# Side-chain swaps in an antibody Fv directed at a VapC toxin

Target, the type II toxin-antitoxin system VapC family toxin of Synechococcus elongatus: MIQLLIDTHILVWYLQADHHLDAKTAELLEDTRYDLNVSIVSIWEMAIKSGLGKLSLTIEFKDLKDLLGRLSIAVLPVEFEDIHEYLNLPFFNDHRDPFDRMLIAQSMRRSLRIVSNDSSFDLYNVDRIWI

Starting Fv: VH: EVQLQQSGAELVKPGASVKLSCKASGYPLFRASYHWVKQRPGRGLEWIGRISLIFGLTKYNLKFKSKATLTVDKPSSTAYMQLSSLTSEDSAVYYCARLEKKNRQNHDYWGQGTTLTVSS VL: QAVVTQESALTTSPGETVTLTCRSSTGAIGEGQFVNWVQEKPRHLFTGLIGGTSDRTPGVPARFSGSLIGNKAALTITGAQTEDEAIYFCALESPTSMVFGGGTKLTVL

Backbone model:
């Protein structure tokens, strides 16, 4: 079973049916042959951005857990081993975002494929999917 | 558990159109697709097409691409299939099947079928 | 397009284990494909048994299991019962299509 990790921006577009999410990526995410995962740190990032007024969610945050369950998206906790992998990630000049670095760490440690349009992930030994 | 209720039997004239429905009840999940299947006596099962629930994305068997139009209503968890330009070849029992993902498992639910009779 | 082949008929007895098979003309069932199993009883009563090749749908008795055996998908009924007498279809699901087998008529004597 192929396991996908959805980055924060893709998750937001998916939850809100945003047309920035092109048809092929939408087909991938709706395809029940894949297991969908999101990191708890992406949920935290959404809360931070919403509180700063930089993200307008169409749903109340308290309803997000139920919505993720109805979409069959698992929420991955941060484990100590994920943090250990994070500490070992190299720094590249333009890639210091702690949320992205945790997604990379979890992808590498847990053998997940990342769904993201951010090509900066290709600097790391991760399997990025963008169609 | 999910149950699918399809609309009732139809008797229609050649050249007409018909719209069949398939409603999911229980606690239906959103990550799901509806498949439509045709059964004629002695001819087995033919896949017509599918539609995803969230974005309404369709795939059709090429044999049915000009015959069938699939739509879905997300709030009511109801799928629809419209069949156009009906002929006697369209007389069959039509099934909807709902494939959904729950807890990393794929579940396959079928409706009771709708009998369509095309007669002059 | 793939042709999906099933045994045309099988006979078993109550309490026996029987295995129905499903083969694709394109060879082994690959990554990105599923085989679904559905049961047809008289008066067009269809019951989904197995999705995703091996996932038993809720409400389906535990005696039904789906698996891959070599190049084939298999539906195994462990301890067949008289009410299992039915026609069993497999469906090969791909990203763009679904193809049904011809069905296997299972007789339980």

Binder residues carry the prefix HC (heavy chain) or LC (light chain) and are numbered sequentially along each chain; unprefixed residues belong to the target. All structures and changes in binding were computed, and none was measured.

The site combined helical surfaces with neighbouring loops and strands. The first HC loop lay against Arg70 and Leu71 and reached the backbone around Asp31, the second covered Tyr14, Ala26, Glu27 and Glu30, and the third met Thr32, Asp35 and Ser72. The LC mainly touched Arg33.

## 1. HC p.Asn103Gly and LC p.Phe34Leu

HC Asn103 had no stable target contact, while LC Phe34 rested against Met1 and Arg33. The double mutant was predicted to be an improved binder and became the parent sequence.

HC Gly103 formed a backbone hydrogen bond to Ser72, and LC Leu34 kept only Arg33. Glycine's flexibility may have let the loop approach the target, although the swaps were not tested separately.

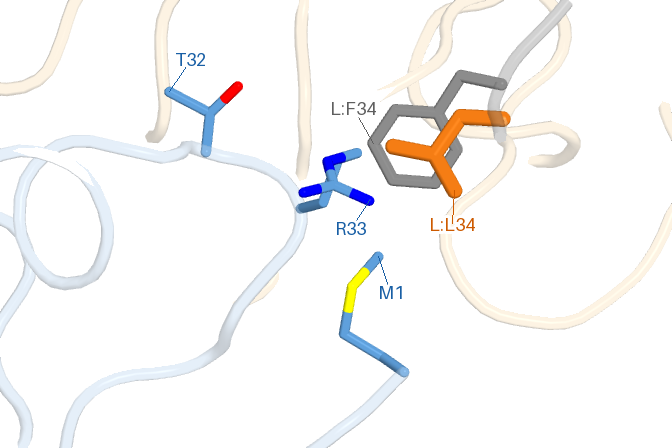
LC p.Phe34Leu, with the old side chain gray, the new one orange, and target Met1, Thr32 and Arg33 blue. These views use one predicted model apiece and draw its polar contacts as dashes; the description keeps to bonds found in a majority of the models.

## 2. HC p.Leu29Thr and LC p.Gly52Glu

HC Leu29 only grazed Arg70 and Ser72, and LC Gly52 made no lasting contact. The pair was computed to reduce affinity and was dropped.

HC Thr29 remained peripheral, whereas LC Glu52 lay against Arg33. Despite their complementary charges, Arg33 lost its hydrogen bond to the LC Gly32 backbone, and HC Tyr27 left Arg70. These losses may have outweighed gains elsewhere.

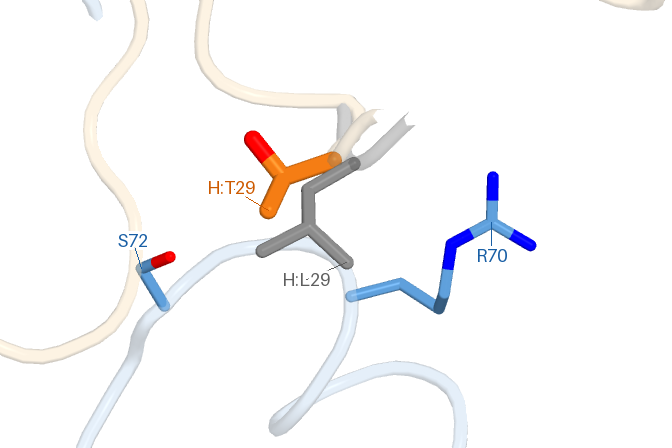
HC p.Leu29Thr beside target Arg70 and Ser72.

## 3. HC p.Phe30His and LC p.Leu34Phe

HC Phe30 contacted Leu67, Arg70 and Leu71 and shared a backbone hydrogen bond with Arg70; LC Leu34 touched Arg33. Modelling suggested that the mutant lost affinity, so the parent sequence stood.

HC His30 kept the backbone bond and added another hydrogen bond to Arg70, but lost Leu67. LC Phe34 regained Met1. A polar ring may have suited the leucine patch poorly, though the LC reversion could also have contributed.

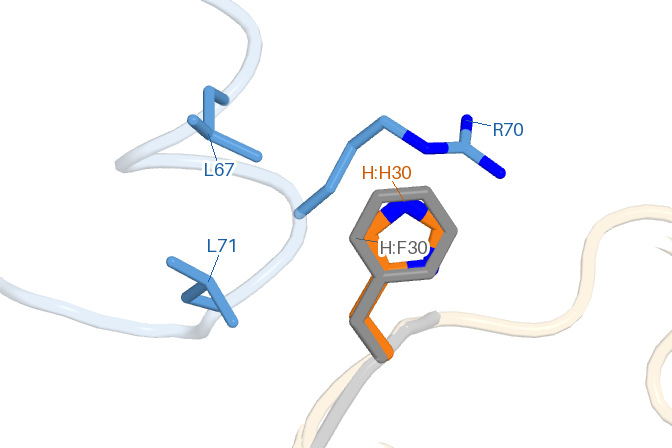
HC p.Phe30His with target Leu67, Arg70 and Leu71.

## 4. HC p.Lys101Ile

HC Lys101 formed a salt bridge with Asp35, hydrogen-bonded to the Thr32 backbone and lay against Ser72. The mutant was predicted to fall far below the parent sequence and was set aside.

HC Ile101 still touched Thr32 and bonded to Ser72 through its backbone, but a hydrocarbon side chain could replace neither interaction of the amine. Leaving Asp35 without this positive partner was probably costly.

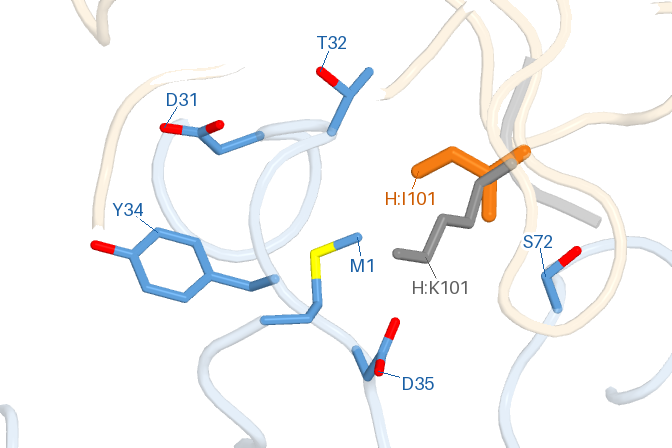
HC p.Lys101Ile near target Thr32, Asp35 and Ser72.

## 5. HC p.Leu53Gln

HC Leu53 made only glancing contact with Glu30. The predicted verdict was a roughly equivalent binder, and the parent sequence was retained.

HC Gln53 likewise just brushed Glu30. The position apparently engaged the target too little for this change in polarity to matter.

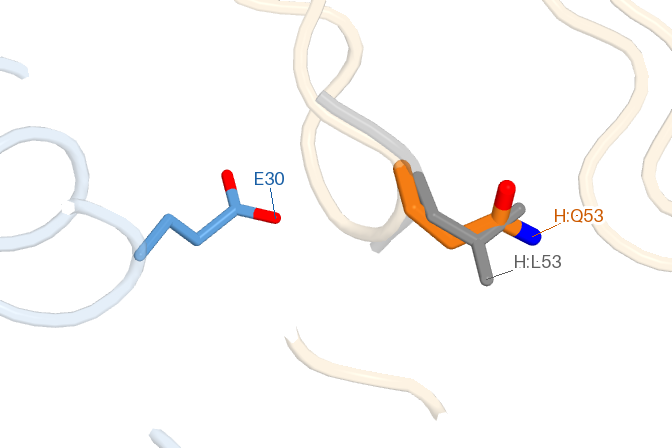
HC p.Leu53Gln beside target Glu30.

## 6. HC p.Arg31Tyr

HC Arg31 hydrogen-bonded to the target backbone at Leu29, Asp31 and Tyr34, and lay against Leu36 and Leu71. The swap was computed to reduce affinity sharply and was discarded.

HC Tyr31 touched a broader surface and kept the Asp31 and Tyr34 bonds, but lost that to target Leu29. HC Gly103 and HC Asn106 also lost hydrogen bonds, and LC Glu93 approached the like-charged Asp31. A hydroxyl probably could not replace a guanidinium group, which can donate to several carbonyls at once.

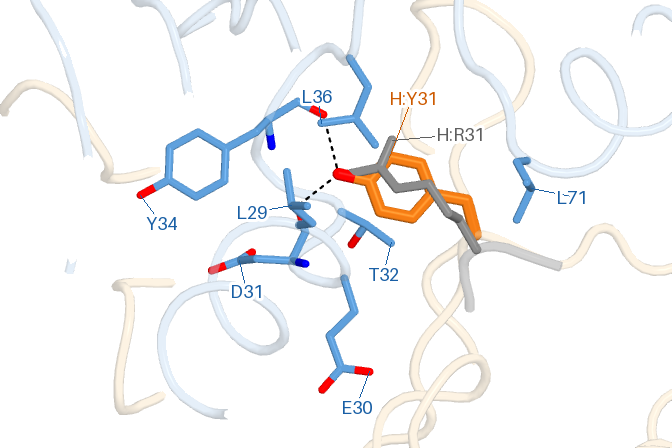
HC p.Arg31Tyr among target Leu29, Asp31, Tyr34, Leu36 and Leu71.

## 7. LC p.Leu34Arg

LC Leu34 rested on Arg33 alone. Modelling suggested that the mutant retained about the same affinity, and it was not carried forward.

LC Arg34 kept that contact and hydrogen-bonded to the side chain and backbone of Thr32, while HC Tyr27 lost its bond to Arg70. The new bonds may merely have repaid the cost of desolvating a charge beside another arginine.

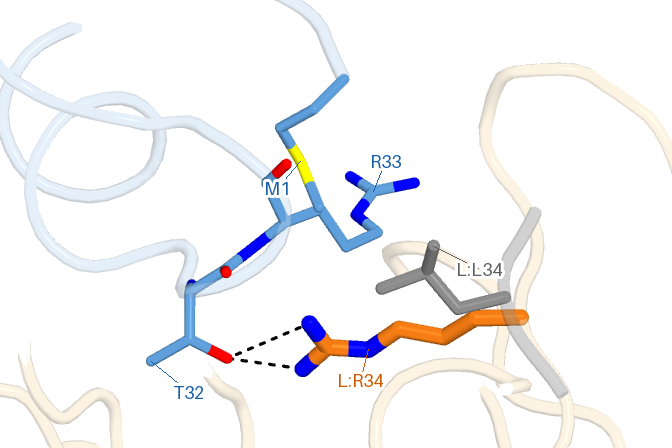
LC p.Leu34Arg with target Met1, Thr32 and Arg33.

## 8. HC p.Arg31Trp

Tryptophan replaced HC Arg31, the partner of the target backbone at Leu29, Asp31 and Tyr34. The mutant was predicted to underperform the parent sequence by a wide margin and was rejected.

HC Trp31 could not be placed reliably, so its contacts remained unknown. As with tyrosine, a rigid ring was presumably unable to reproduce arginine's hydrogen bonding.

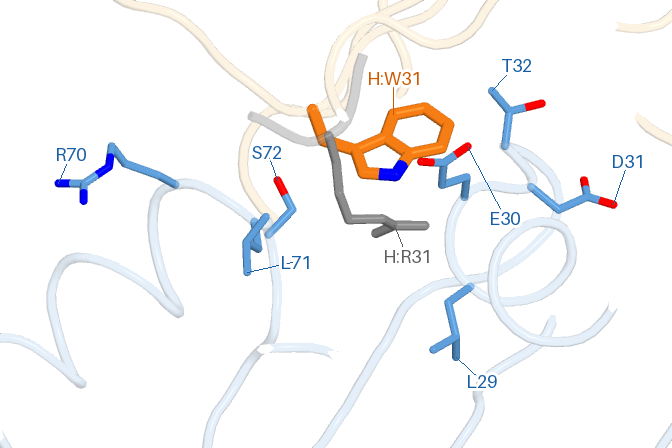
HC p.Arg31Trp near target Leu29, Asp31, Thr32 and Leu71.

## 9. HC p.Lys102Asn and HC p.Arg104Leu

HC Lys102 scarcely reached Ser72, whereas HC Arg104 hydrogen-bonded to Gln3 and Asn37 and lay against Asp35. The prediction was an impaired binder, and neither swap was kept.

HC Asn102 stayed marginal, and HC Leu104 kept only the Asp35 contact. The lost hydrogen bonds offered a likely explanation, although both swaps also removed positive charge from a loop facing an aspartate.

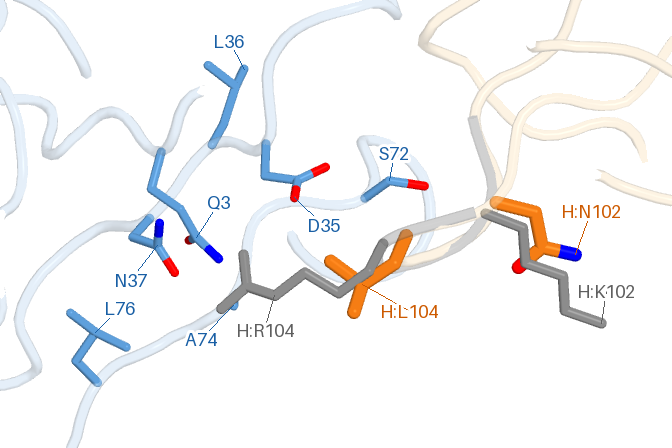
HC p.Arg104Leu and HC p.Lys102Asn with target Gln3, Asp35, Asn37 and Ser72.

## 10. HC p.Phe55Ile

HC Phe55 nestled among Tyr14, Ala17, Ala26 and Glu30, its backbone bonding to Glu30. The computed effect was a large loss of affinity, leaving the parent sequence in place.

HC Ile55 reached only Ala26 and Glu30 and lost the backbone bond. Hydrophobicity alone seemed insufficient, since spanning this patch probably required the length and flat face of the ring.

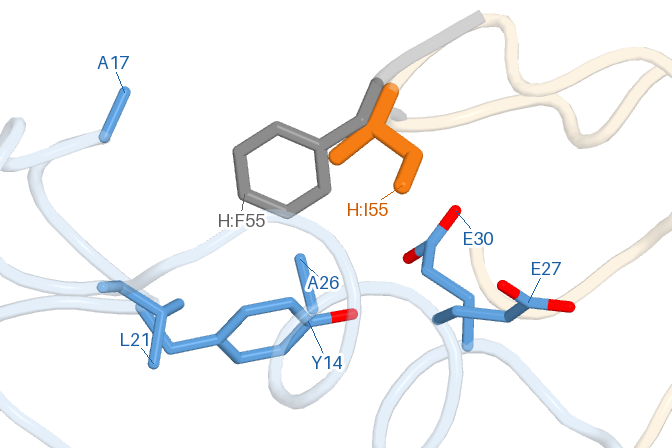
HC p.Phe55Ile among target Tyr14, Ala17, Leu21, Ala26 and Glu30.

## 11. HC p.Ile54Tyr

HC Ile54 leaned on Glu30 and bonded to it through the backbone. Modelling suggested that the mutant gained affinity, and it became the parent sequence.

HC Tyr54 gave up Glu30 but settled against Tyr14 and Leu71 and hydrogen-bonded to the Leu15 backbone; HC Phe55 also reached Leu21. Tyrosine plausibly suited this spot because its ring covered nonpolar surface while its hydroxyl found a partner.

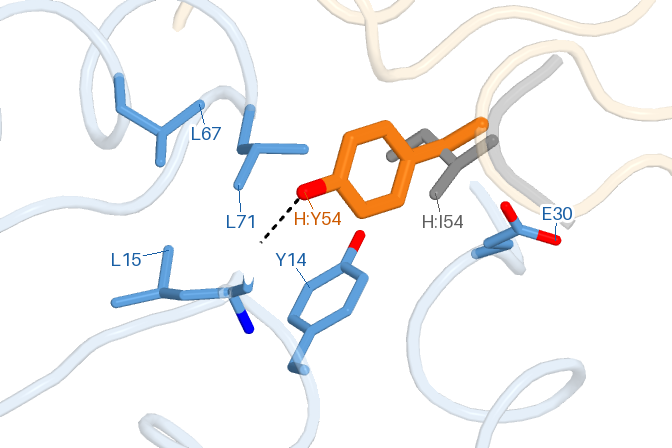
HC p.Ile54Tyr with target Tyr14, Leu15, Glu30 and Leu71.

## 12. HC p.Tyr54Ile and LC p.Pro95Glu

HC Tyr54 engaged Tyr14, Leu71 and the Leu15 backbone, and LC Pro95 rested on Arg33. The pair was predicted to underperform the parent sequence and was dropped.

HC Ile54 touched Tyr14 and Leu71 and recovered Glu30, but lost the Leu15 bond. LC Glu95 left Arg33 and sat near the like-charged Glu27. Undoing the preceding gain probably contributed, and repulsion may have added to the cost.

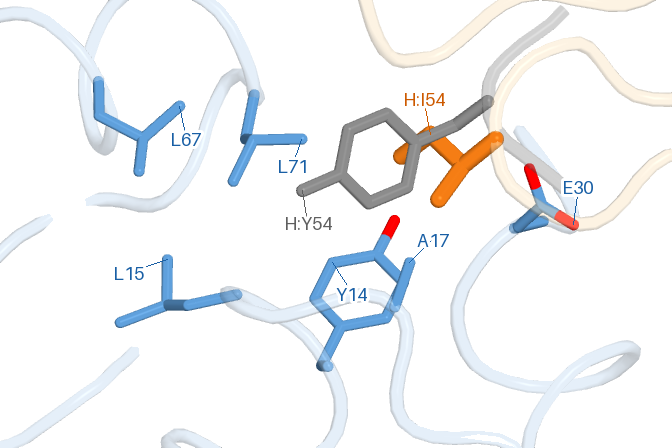
HC p.Tyr54Ile beside target Tyr14, Leu15, Glu30 and Leu71.

## 13. HC p.Gly103Ser and HC p.Asn106Gln

The HC Gly103 backbone bonded to Ser72, and HC Asn106 bonded to the Thr32 backbone. The mutant was predicted to be a weaker binder and was not adopted.

HC Ser103 had no persistent contact, and the longer HC Gln106 bonded to the Thr32 side chain instead. This was consistent with glycine allowing a close approach to Ser72, but either swap could have been responsible.

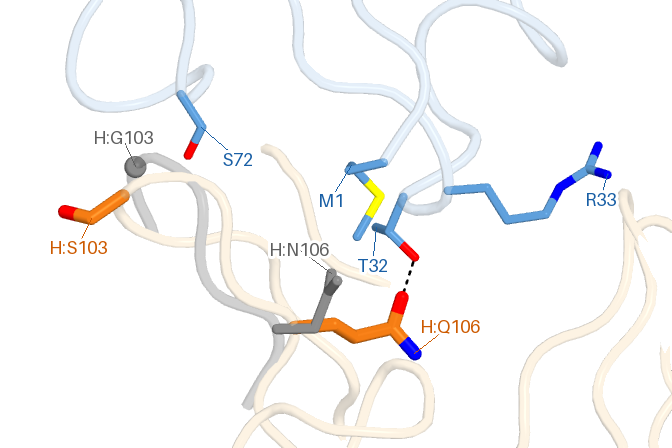
HC p.Asn106Gln and HC p.Gly103Ser near target Thr32, Arg33 and Ser72.

## 14. HC p.Phe30Leu and HC p.Ala32Leu

HC Phe30 lay against Leu67, Arg70 and Leu71, while HC Ala32 had no regular partner. Together the swaps were computed to enhance affinity, and both entered the parent sequence.

HC Leu30 lost Leu67 but kept the rest, including the backbone bond with Arg70. HC Leu32 remained without stable contacts, while HC Pro28 gained packing and a backbone bond with Arg70. The loop may have seated better, through either swap. Histidine had also lost Leu67, so that loss alone was unlikely to explain mutant 3.

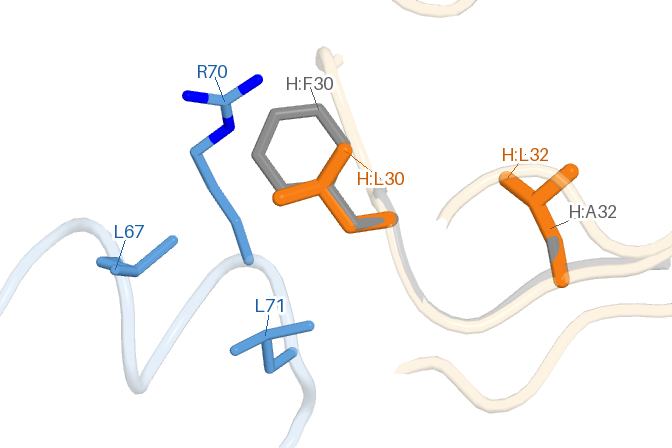
HC p.Phe30Leu and HC p.Ala32Leu with target Leu67, Arg70 and Leu71.

## 15. HC p.Tyr54Ile and HC p.Arg104Thr

HC Tyr54 now bonded to the Tyr14 and Leu15 backbones and contacted Tyr14, Ala17 and Leu71; HC Arg104 touched Asp35 and bonded to Asn37. Modelling suggested that the mutant lost affinity, and the parent sequence stood.

HC Ile54 kept Tyr14 and Leu71, and HC Thr104 kept Asp35, but neither retained its hydrogen bonds. Packing alone apparently did not compensate, although each swap's share was unresolved.

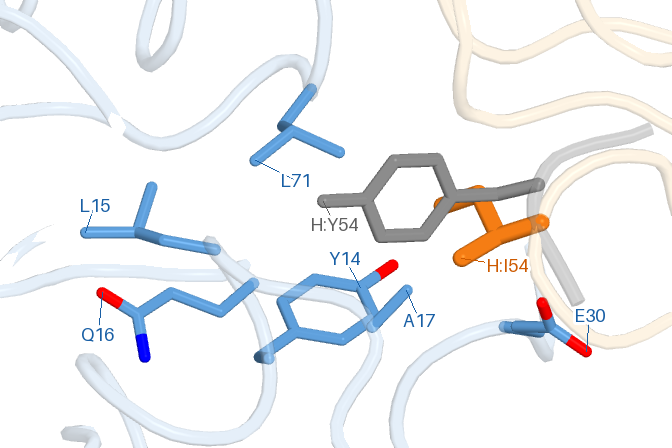
HC p.Tyr54Ile among target Tyr14, Leu15, Ala17 and Leu71.

## The resulting design and the target's preferences

Mutant 14 was the best design overall: VH: EVQLQQSGAELVKPGASVKLSCKASGYPLLRLSYHWVKQRPGRGLEWIGRISLYFGLTKYNLKFKSKATLTVDKPSSTAYMQLSSLTSEDSAVYYCARLEKKGRQNHDYWGQGTTLTVSS VL: QAVVTQESALTTSPGETVTLTCRSSTGAIGEGQLVNWVQEKPRHLFTGLIGGTSDRTPGVPARFSGSLIGNKAALTITGAQTEDEAIYFCALESPTSMVFGGGTKLTVL

It carried HC p.Phe30Leu, HC p.Ala32Leu, HC p.Ile54Tyr, HC p.Asn103Gly and LC p.Phe34Leu. Its interface was modelled with confidence, and it was predicted to bind far better than the starting Fv.

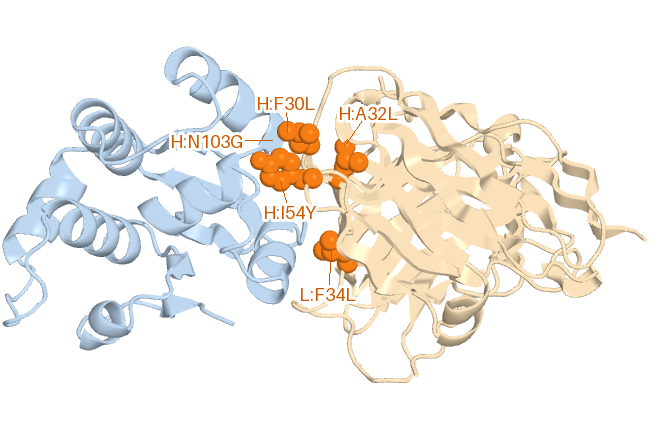
The final complex, with the target pale blue, the binder pale orange, and side chains differing from the start as orange spheres.

The predictions depended most on HC Arg31 donating hydrogen bonds to the target backbone, HC Lys101 pairing with Asp35, and the HC Phe55 ring spanning the patch around Tyr14 and Ala26. They also favoured HC Tyr54, which combined packing with bonds to the backbone. Evidence from paired swaps supported, less directly, nonpolar HC Leu30 with HC Leu32, flexible HC Gly103, and hydrogen-bonding HC Arg104 and HC Asn106. HC position 53 tolerated glutamine, and LC position 34 arginine.

The predictions argued against aromatic rings at HC position 31, isoleucine at HC positions 55 and 101, and, more tentatively, an acidic side chain near Glu27. They favoured side chains matched to the local shape, charge and hydrogen-bond partners over those that merely touched more of the target.